Scientist: The target is dynein light chain roadblock, a small subunit of the dynein motor. The site spans parts of its helices, strands and loops, and the binder is a nanobody.

The target sequence is: MASEVEDTLKRIQSHRGVIGTIVVNNEGIPIKSTLDNSTSVQYAGLIQQLADKARSVVRDLDPSNDLMFLRMRTKKHEIMVAPDKDFIMIVIQNPTEAQS

The starting nanobody is: QVQLVESGGGSVQAGGSLRLSCAASGSTSSISRMGWFRQAPGKEREGVAALRIKDGKRYYADSVKGRFTVSLDNAKNTVYLQMNSLKPEDTALYYCAASDFTAKDPLNANGMQYWGQGTQVTVSA

Co-folded model of the target and the binder:
């Protein structure tokens, strides 16, 4: 289980434009990260709260639906959030222009 | 947002020295690390030296330890690479790079957000 997550992180990190990757458990604790601990904790806490709210919005609009991923583009970078049953994967990457 | 401009490259004989400069401009207040990378023809880009801004910690590739020194002038937002005892195998295009994020491997090029255009360093035997 841990090695499967680690193998997935290695594949994502090898993609062009990926700045960092954080895996967060259901309690908001980063369990794997390519970034330093303070950044990982900050992103994990804030992004989990945002993902929980986004999940609630999707289910409130249609109870048979669920959030698959959330993509935020900011001035400086993109943040991809992919919820899973047991964790949330957060990927910070270069803007779409750099990746196209 | 952030522009990086390298200077100081050139040609030198083996055993010589060069000092590279990289001036950062734009939205620089969030930069947490800066570093130097190099790419020789036909090779992958490799990390040479990096500096964590928060505490000034310095990182070097094994191939350059003891010969190269990275340093920072905070007032000018300029990072330097002092290259001493240069060898022909140091010949490469040298890039300055920066990131708003501090990574566990600070010499990994994939984690860098901002890149300069590069400055050529050529070391003749």
């Amino acid at each position: 289980m841990a090695s499967e997550v680690e193998d997935t992180l290695k594949r994502i990190q090898s993609h062009r434009g990926v700045i960092g990757t954080i895996v967060v458990n259901n309690e908001g604790i980063p369990i794997k990260s390519t970034l330093d601990n303070s950044t990982s904790v900050q992103y994990a806490g804030l992004i989990q709260q945002l993902a929980d709210k986004a999940r609630s919005v999707v289910r409130d609009l249609d109870p048979s639906n669920d959030l698959m991923f959330l993509r935020m583009r900011t001035k400086k970078h993109e943040i991809m959030v992919a919820p899973d049953k047991d964790f949330i994967m957060i990927v910070i990457q270069n803007p779409t222009e750099a990746q196209s | 947002q952030v522009q990086l401009v390298e200077s100081g490259g050139g040609s030198v004989q083996a055993g010589g020295s060069l000092r590279l400069s990289c001036a950062a401009s734009g939205s620089t207040s969030s930069i947490s690390r800066m570093g130097w990378f190099r790419q020789a023809p036909g090779k992958e880009r490799e990390g040479v030296a990096a500096l964590r801004i928060k505490d000034g910690k310095r990182y070097y590739a094994d191939s350059v330890k003891g010969r190269f020194t990275v340093s920072l002038d905070n007032a000018k937002n300029t990072v330097y690479l002092q290259m001493n005892s240069l060898k022909p195998e140091d010949t490469a295009l040298y890039y300055c790079a920066a990131s708003d994020f501090t990574a566990k491997d600070p010499l990994n090029a994939n984690g860098m957000q901002y890149w300069g255009q590069g400055t050529q360093v050529t070391v003749s035997a």

Colleague: Numbering runs sequentially along each chain, with no antibody scheme. All structures and outcomes here are computed rather than measured, so real binding may differ.

Scientist: The start has no reliable pose, so its contacts are unknown. Suppose someone swaps in D100E, G111A and Y114R in its CDR3 loop. Would that be an upgrade?

Colleague: No, the prediction is more of a wash. The pose stays uncertain, and we keep the start.

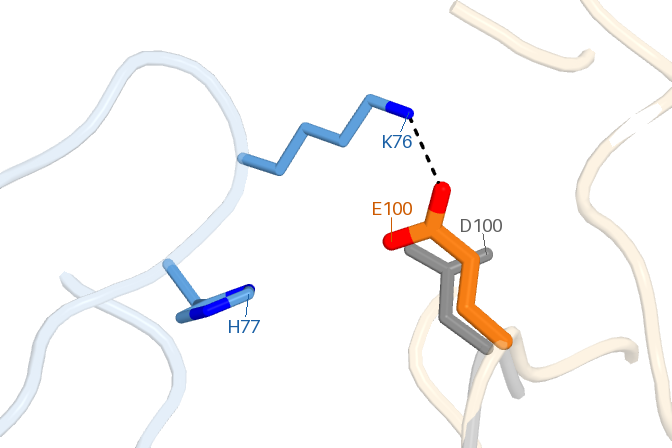
D100E is shown with target K76 and H77, with the old side chain gray, the new one orange and target residues blue. Each close-up shows one of several predicted models, with close polar atoms joined by dashes; the discussion ignores those that don't recur across predictions.

Scientist: Are S30N in CDR1 and F101Y in CDR3 deleterious to binding?

Colleague: Yes, they are predicted to be. Neither design has a dependable pose to explain why, and the start stays.

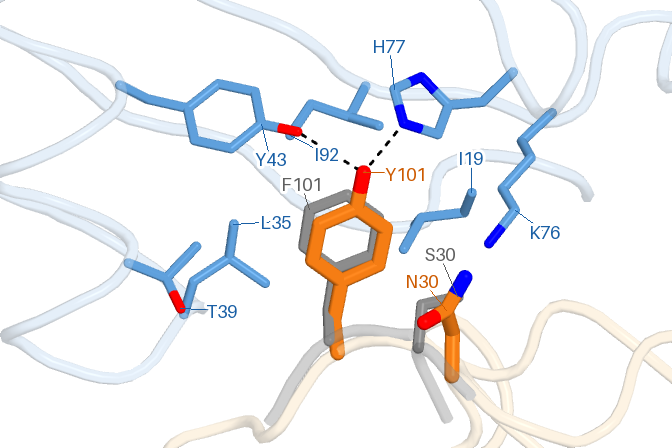
F101Y and S30N are shown with target residues including I19, Y43 and K76.

Scientist: Is it true, as a labmate thinks, that A103V with G111R, both in CDR3, binds more poorly than the start?

Colleague: No, it is predicted to bind far more strongly, and becomes the best design so far. A clear pose appears: R111 hydrogen-bonds to the backbone of target Q13 and V18 and rests against Q13 and I19, while V103 grazes target I19, T34 and L35. Arginine's long reach and hydrogen-bond donors plausibly anchor the loop, though the two substitutions share the credit.

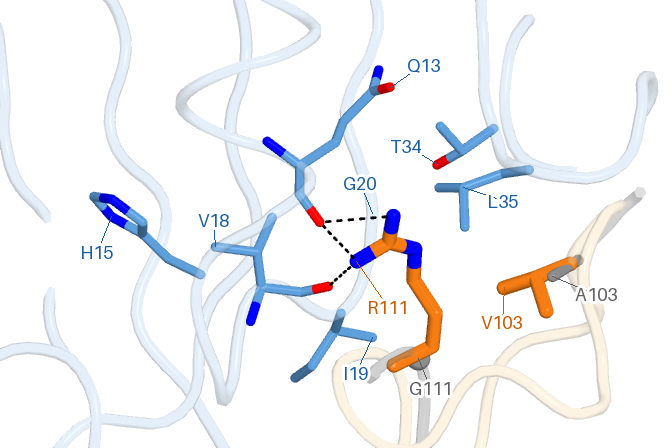
G111R and A103V are shown with target residues including Q13, V18, I19 and L35.

Scientist: Our F101 now nestles among target I19, L35, T39, Y43, H77 and I92. Our N110 hydrogen-bonds to the target backbone at S14, G17 and V18. What is the expected effect of F101H, V103L and N110Y?

Colleague: They are expected to diminish binding greatly, leaving no reliable pose. Histidine may be too polar for that largely hydrophobic patch, but any of the three could be responsible.

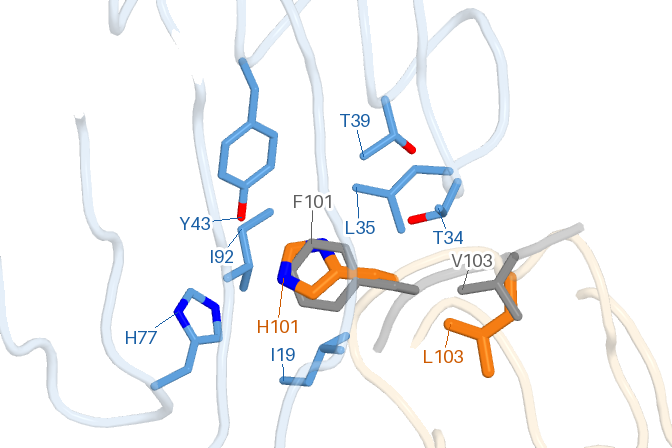
F101H and V103L are shown with target residues including I19, L35 and Y43.

Scientist: Our S99 just brushes target I19, and R111 holds the target backbone. Quick check on S99M with R111V: gain, loss, or wash?

Colleague: A large predicted loss, with the pose unresolved. Valine cannot make arginine's side-chain hydrogen bonds, and methionine might crowd the loop.

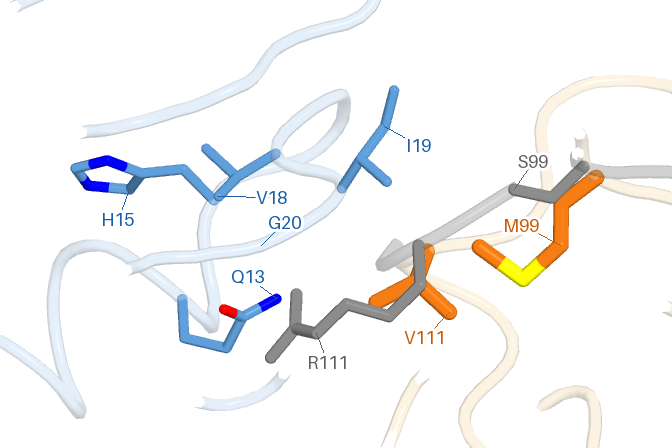
R111V and S99M are shown with target residues including Q13, V18 and I19.

Scientist: Our S30 hydrogen-bonds to target K76. Suppose someone swaps in S30D, plus S99I and F101W at the hydrophobic patch. Would that be an upgrade?

Colleague: No, a steep downgrade in the model, with no trustworthy placement. Tryptophan may be too bulky, though its effect isn't isolated.

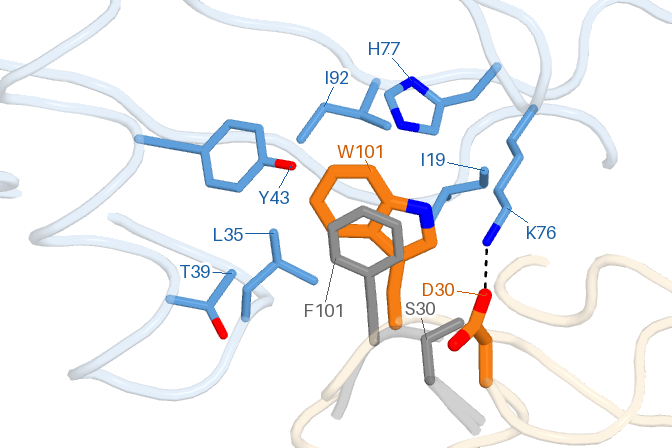
F101W and S30D are shown with target residues including Y43, K76 and H77.

Scientist: Our T102 pairs backbones with target D36, and N110 lies against target H15 and R16. Is T102K with N110L deleterious?

Colleague: Yes, severely so in the prediction, and the pose becomes uncertain. Leucine is about asparagine's size but lacks its amide, which may be needed to bond to the target backbone.

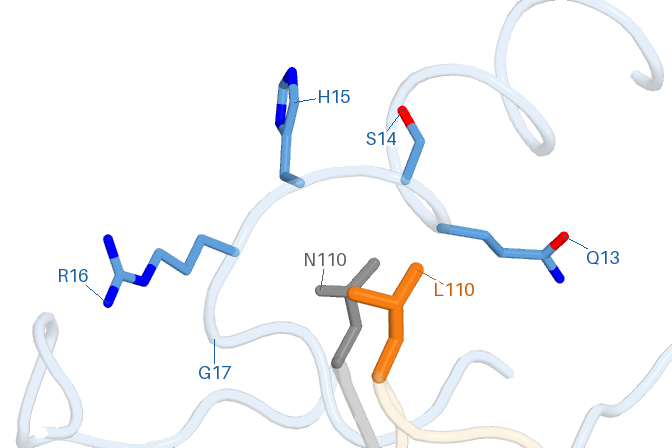
N110L is shown with target Q13 through G17.

Scientist: F101 and V103 both touch target I19 and L35. Is my labmate right that F101Y with V103I binds more poorly than the best design so far?

Colleague: Yes, modelled binding is far poorer, without a settled pose. The additions are only a hydroxyl and one carbon, so space may be tight, or the hydroxyl costly to bury.

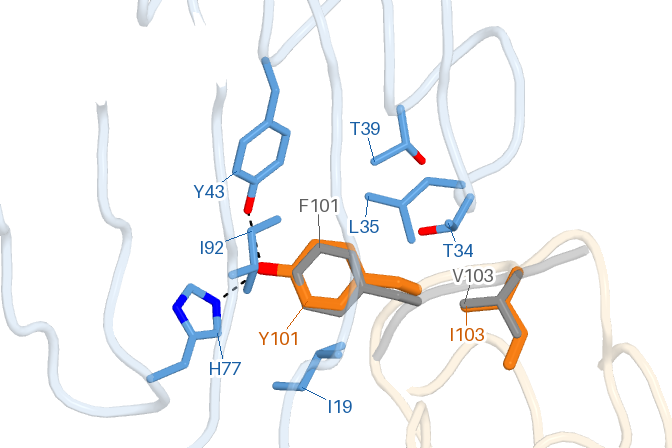
F101Y and V103I are shown with target residues including I19, L35 and Y43.

Scientist: For my report, what is the expected effect of S99A, beside target I19, with N110I, where asparagine bonds to target S14?

Colleague: They are expected to diminish binding sharply. No dependable pose remains, and the missing amide is again a suspect.

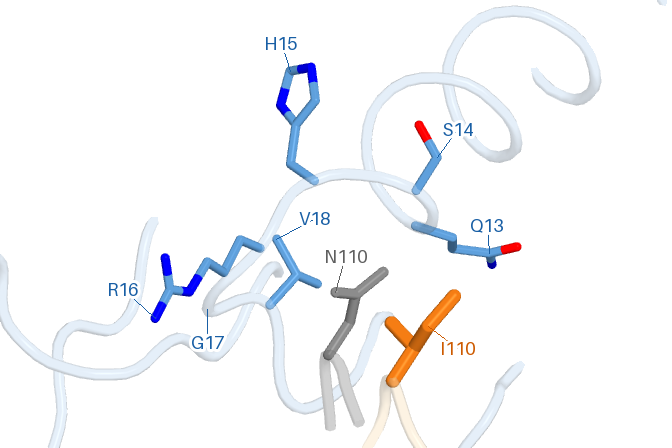
N110I is shown with target Q13 through V18.

Scientist: T102Y, V103S and R111I replace residues touching target D36, L35 and Q13, respectively. Gain, loss, or wash?

Colleague: A heavy computed loss, with no clear placement. Losing arginine's hydrogen bonds could account for it, but the other substitutions may contribute.

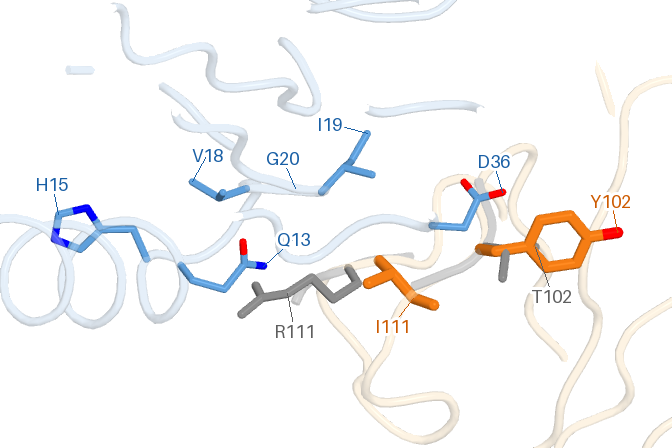
R111I and T102Y are shown with target residues including Q13, V18 and D36.

Scientist: Suppose someone swaps in S30D, S99V and F101L, at the contacts with target K76, I19 and the wider hydrophobic patch. Would that be an upgrade?

Colleague: Yes, a predicted upgrade, and all three carry forward. D30 forms a salt bridge with target K76, V99 sits against I19, and L101 fits among I19, Y43, H77 and I92. Our D100 trades its salt bridge to target K76 for a hydrogen bond to H77. Our T102 gains hydrogen bonds to target D36 and T39, while M112 loses one to target N94. Charge pairing and compact hydrophobic side chains probably suit this surface, although S30D does not rescue the earlier tryptophan design.

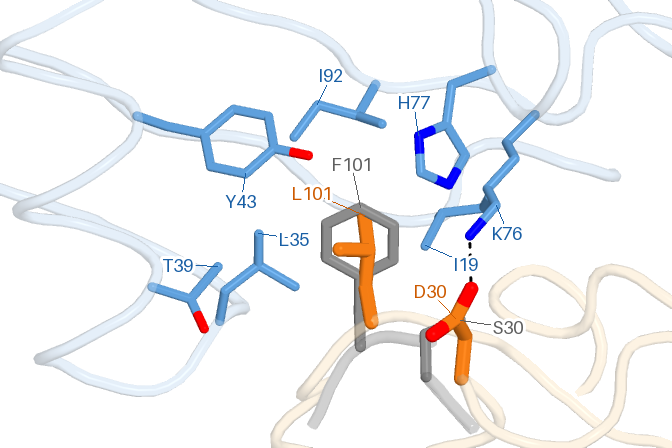
F101L and S30D are shown with target residues including I19, Y43, K76 and I92.

Scientist: Our K104 hydrogen-bonds to the backbone of target S33 and T34, and N110 still holds the loop around target R16. Is K104H with N110Q deleterious?

Colleague: Yes, the model finds it strongly deleterious and gives no reliable pose. Glutamine keeps the amide but is longer, so reach may matter, unless losing lysine is the cause.

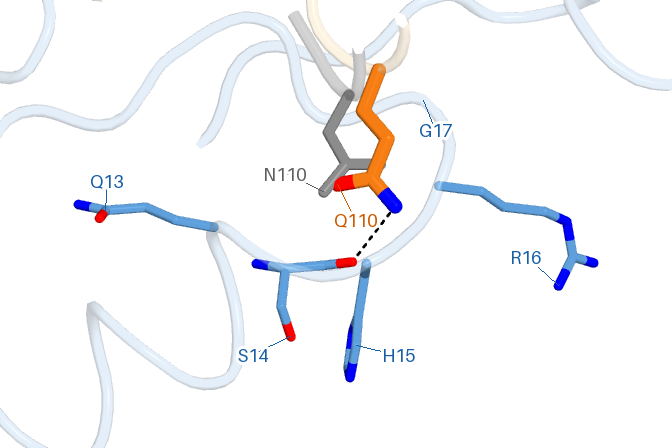
N110Q is shown with target Q13 through G17.

Scientist: Our R58 in CDR2 has no lasting contact, while T102 bonds to target D36 and T39. Is it true that R58T with T102R binds more poorly?

Colleague: No, predicted binding is comparable, and neither is kept. T58 makes no steady contact either. R102 retains the backbone pairing, forms a salt bridge with target D36 and hydrogen-bonds to S38, perhaps just offsetting threonine's lost bonds.

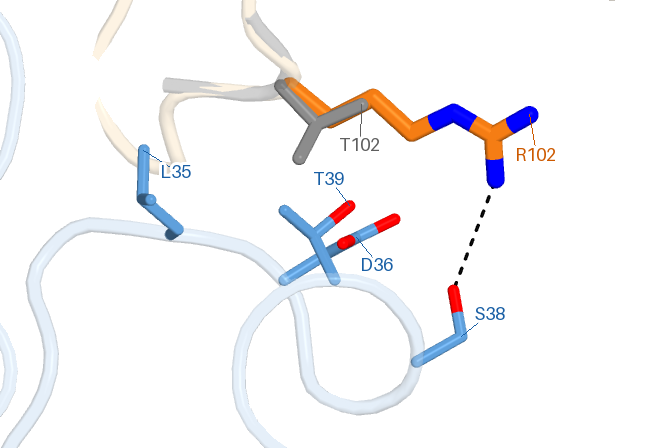
T102R is shown with target L35, D36, S38 and T39.

Scientist: Our D30 pairs with target K76, and V103 now leans on target I19 and L35. What is the expected effect of D30A with V103T?

Colleague: They are expected to diminish binding. The salt bridge disappears, and T103 only skims the target. Our L101 also loses target Y43, and T102 loses hydrogen bonds to target D36 and T39. Both the missing charge and the added polarity could contribute.

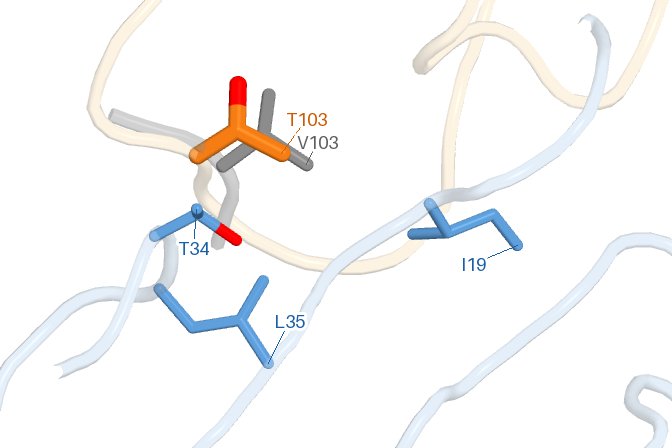
V103T is shown with target I19, T34 and L35.

Scientist: Neither D55 in CDR2 nor A109 in CDR3 touches the target consistently. Sanity check on D55S with A109E: gain, loss, or wash?

Colleague: A predicted gain, making this the best design so far. E109 forms a salt bridge with target R16, while S55 has no steady contact. Our R33 and R52 gain salt bridges to target D36, and L101 reaches target L35, though T102 loses a bond to D36 and R111 its packing against I19. Better charge matching is a likely reason, and removing D55's negative charge may help indirectly.

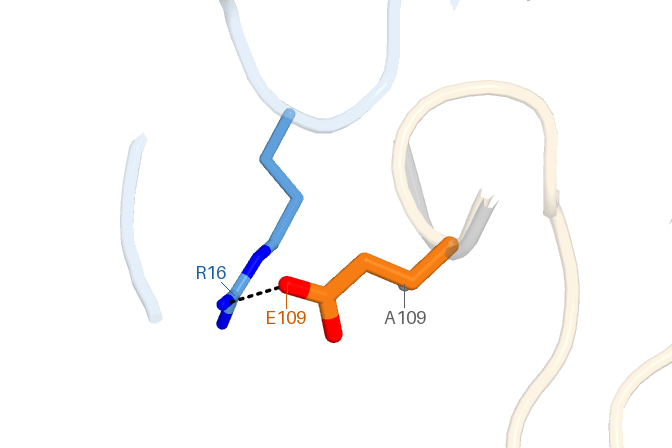
A109E is shown with target R16.

Scientist: Suppose someone swaps R58T and T102R into this design, where R58 still lacks a partner and T102 contacts target D36 and T39. An upgrade?

Colleague: No, more of a wash in the prediction. R102 gains a salt bridge to target D36 as our R33 and R52 lose theirs, suggesting that the arginines compete for one carboxylate.

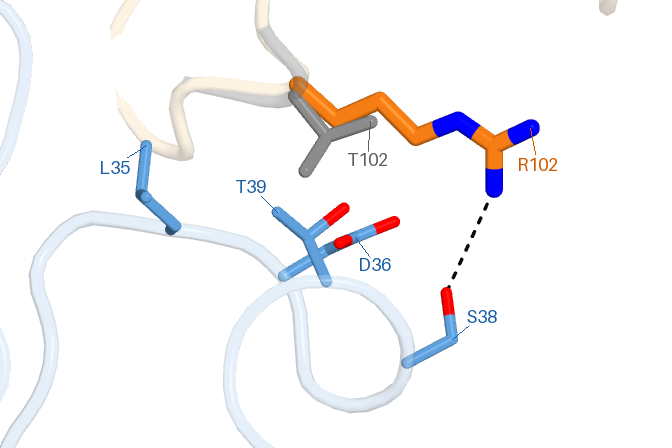
T102R is shown beside target L35, D36, S38 and T39.

Scientist: Our R33, in CDR1, and T102 both contact target D36. Is R33A with T102R deleterious?

Colleague: No, it is computed to be neutral, and isn't kept. A33 loses contact, while R102 bridges to target D36 and bonds to S38 and T39. Our R52 loses its bridge, and V99 and L101 lose some packing, so gains and losses may cancel.

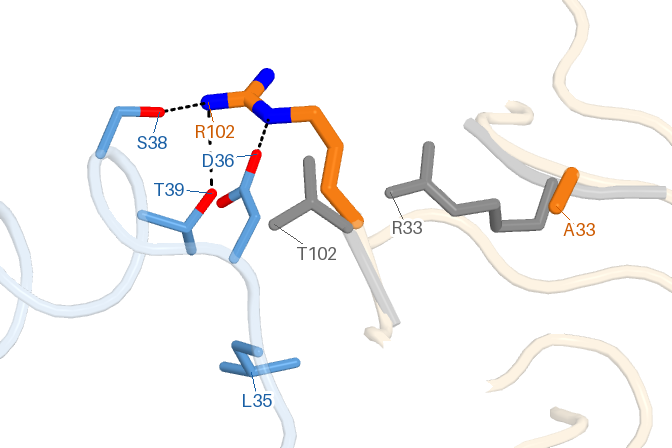
T102R and R33A are shown with target L35, D36, S38 and T39.

Scientist: T102 contacts target D36 and T39, and R111 bonds to target Q13 and V18. Is my labmate right that T102N with R111G binds more poorly?

Colleague: Yes, far more poorly in the prediction. N102 keeps most of threonine's contacts, but G111 only grazes target Q13 and I19. Our E109 loses its bridge to target R16, and L101 loses target Y43. This points toward arginine as an anchor, without isolating it.

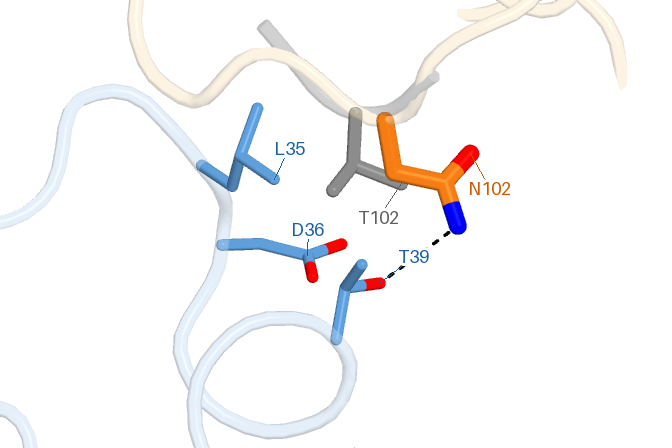
T102N is shown with target L35, D36 and T39.

Scientist: Which design comes out best overall?

Colleague: The one carrying S30D, D55S, S99V, F101L, A103V, A109E and G111R. It has a confidently modelled interface and is predicted to bind far better than the start.

Its sequence is: QVQLVESGGGSVQAGGSLRLSCAASGSTSDISRMGWFRQAPGKEREGVAALRIKSGKRYYADSVKGRFTVSLDNAKNTVYLQMNSLKPEDTALYYCAAVDLTVKDPLNENRMQYWGQGTQVTVSA

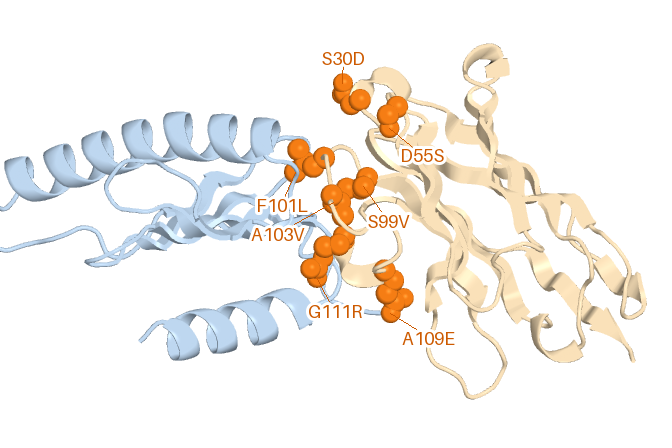
The final complex shows the target in pale blue and the binder in pale orange, with side chains that differ from the start as orange spheres.

Scientist: So what does this target want from a binder?

Colleague: The predictions favor a CDR3 that grips the target's backbone: N110 and R111 along target Q13 to V18, K104 at S33 and T34, and T102 at D36. They favor moderately sized aliphatic residues, V99, L101 and V103, over the patch around target I19. Around that core they favor complementary charges: D30 for target K76, E109 for R16, and R33 and R52 for D36. Arginine at binder position 102 is tolerated but brings no evident gain.

They disfavor designs that replace N110 or R111, put polar or larger aromatic rings at 101, or make 103 larger or polar. Because the substitutions come in groups, each of these preferences remains an inference.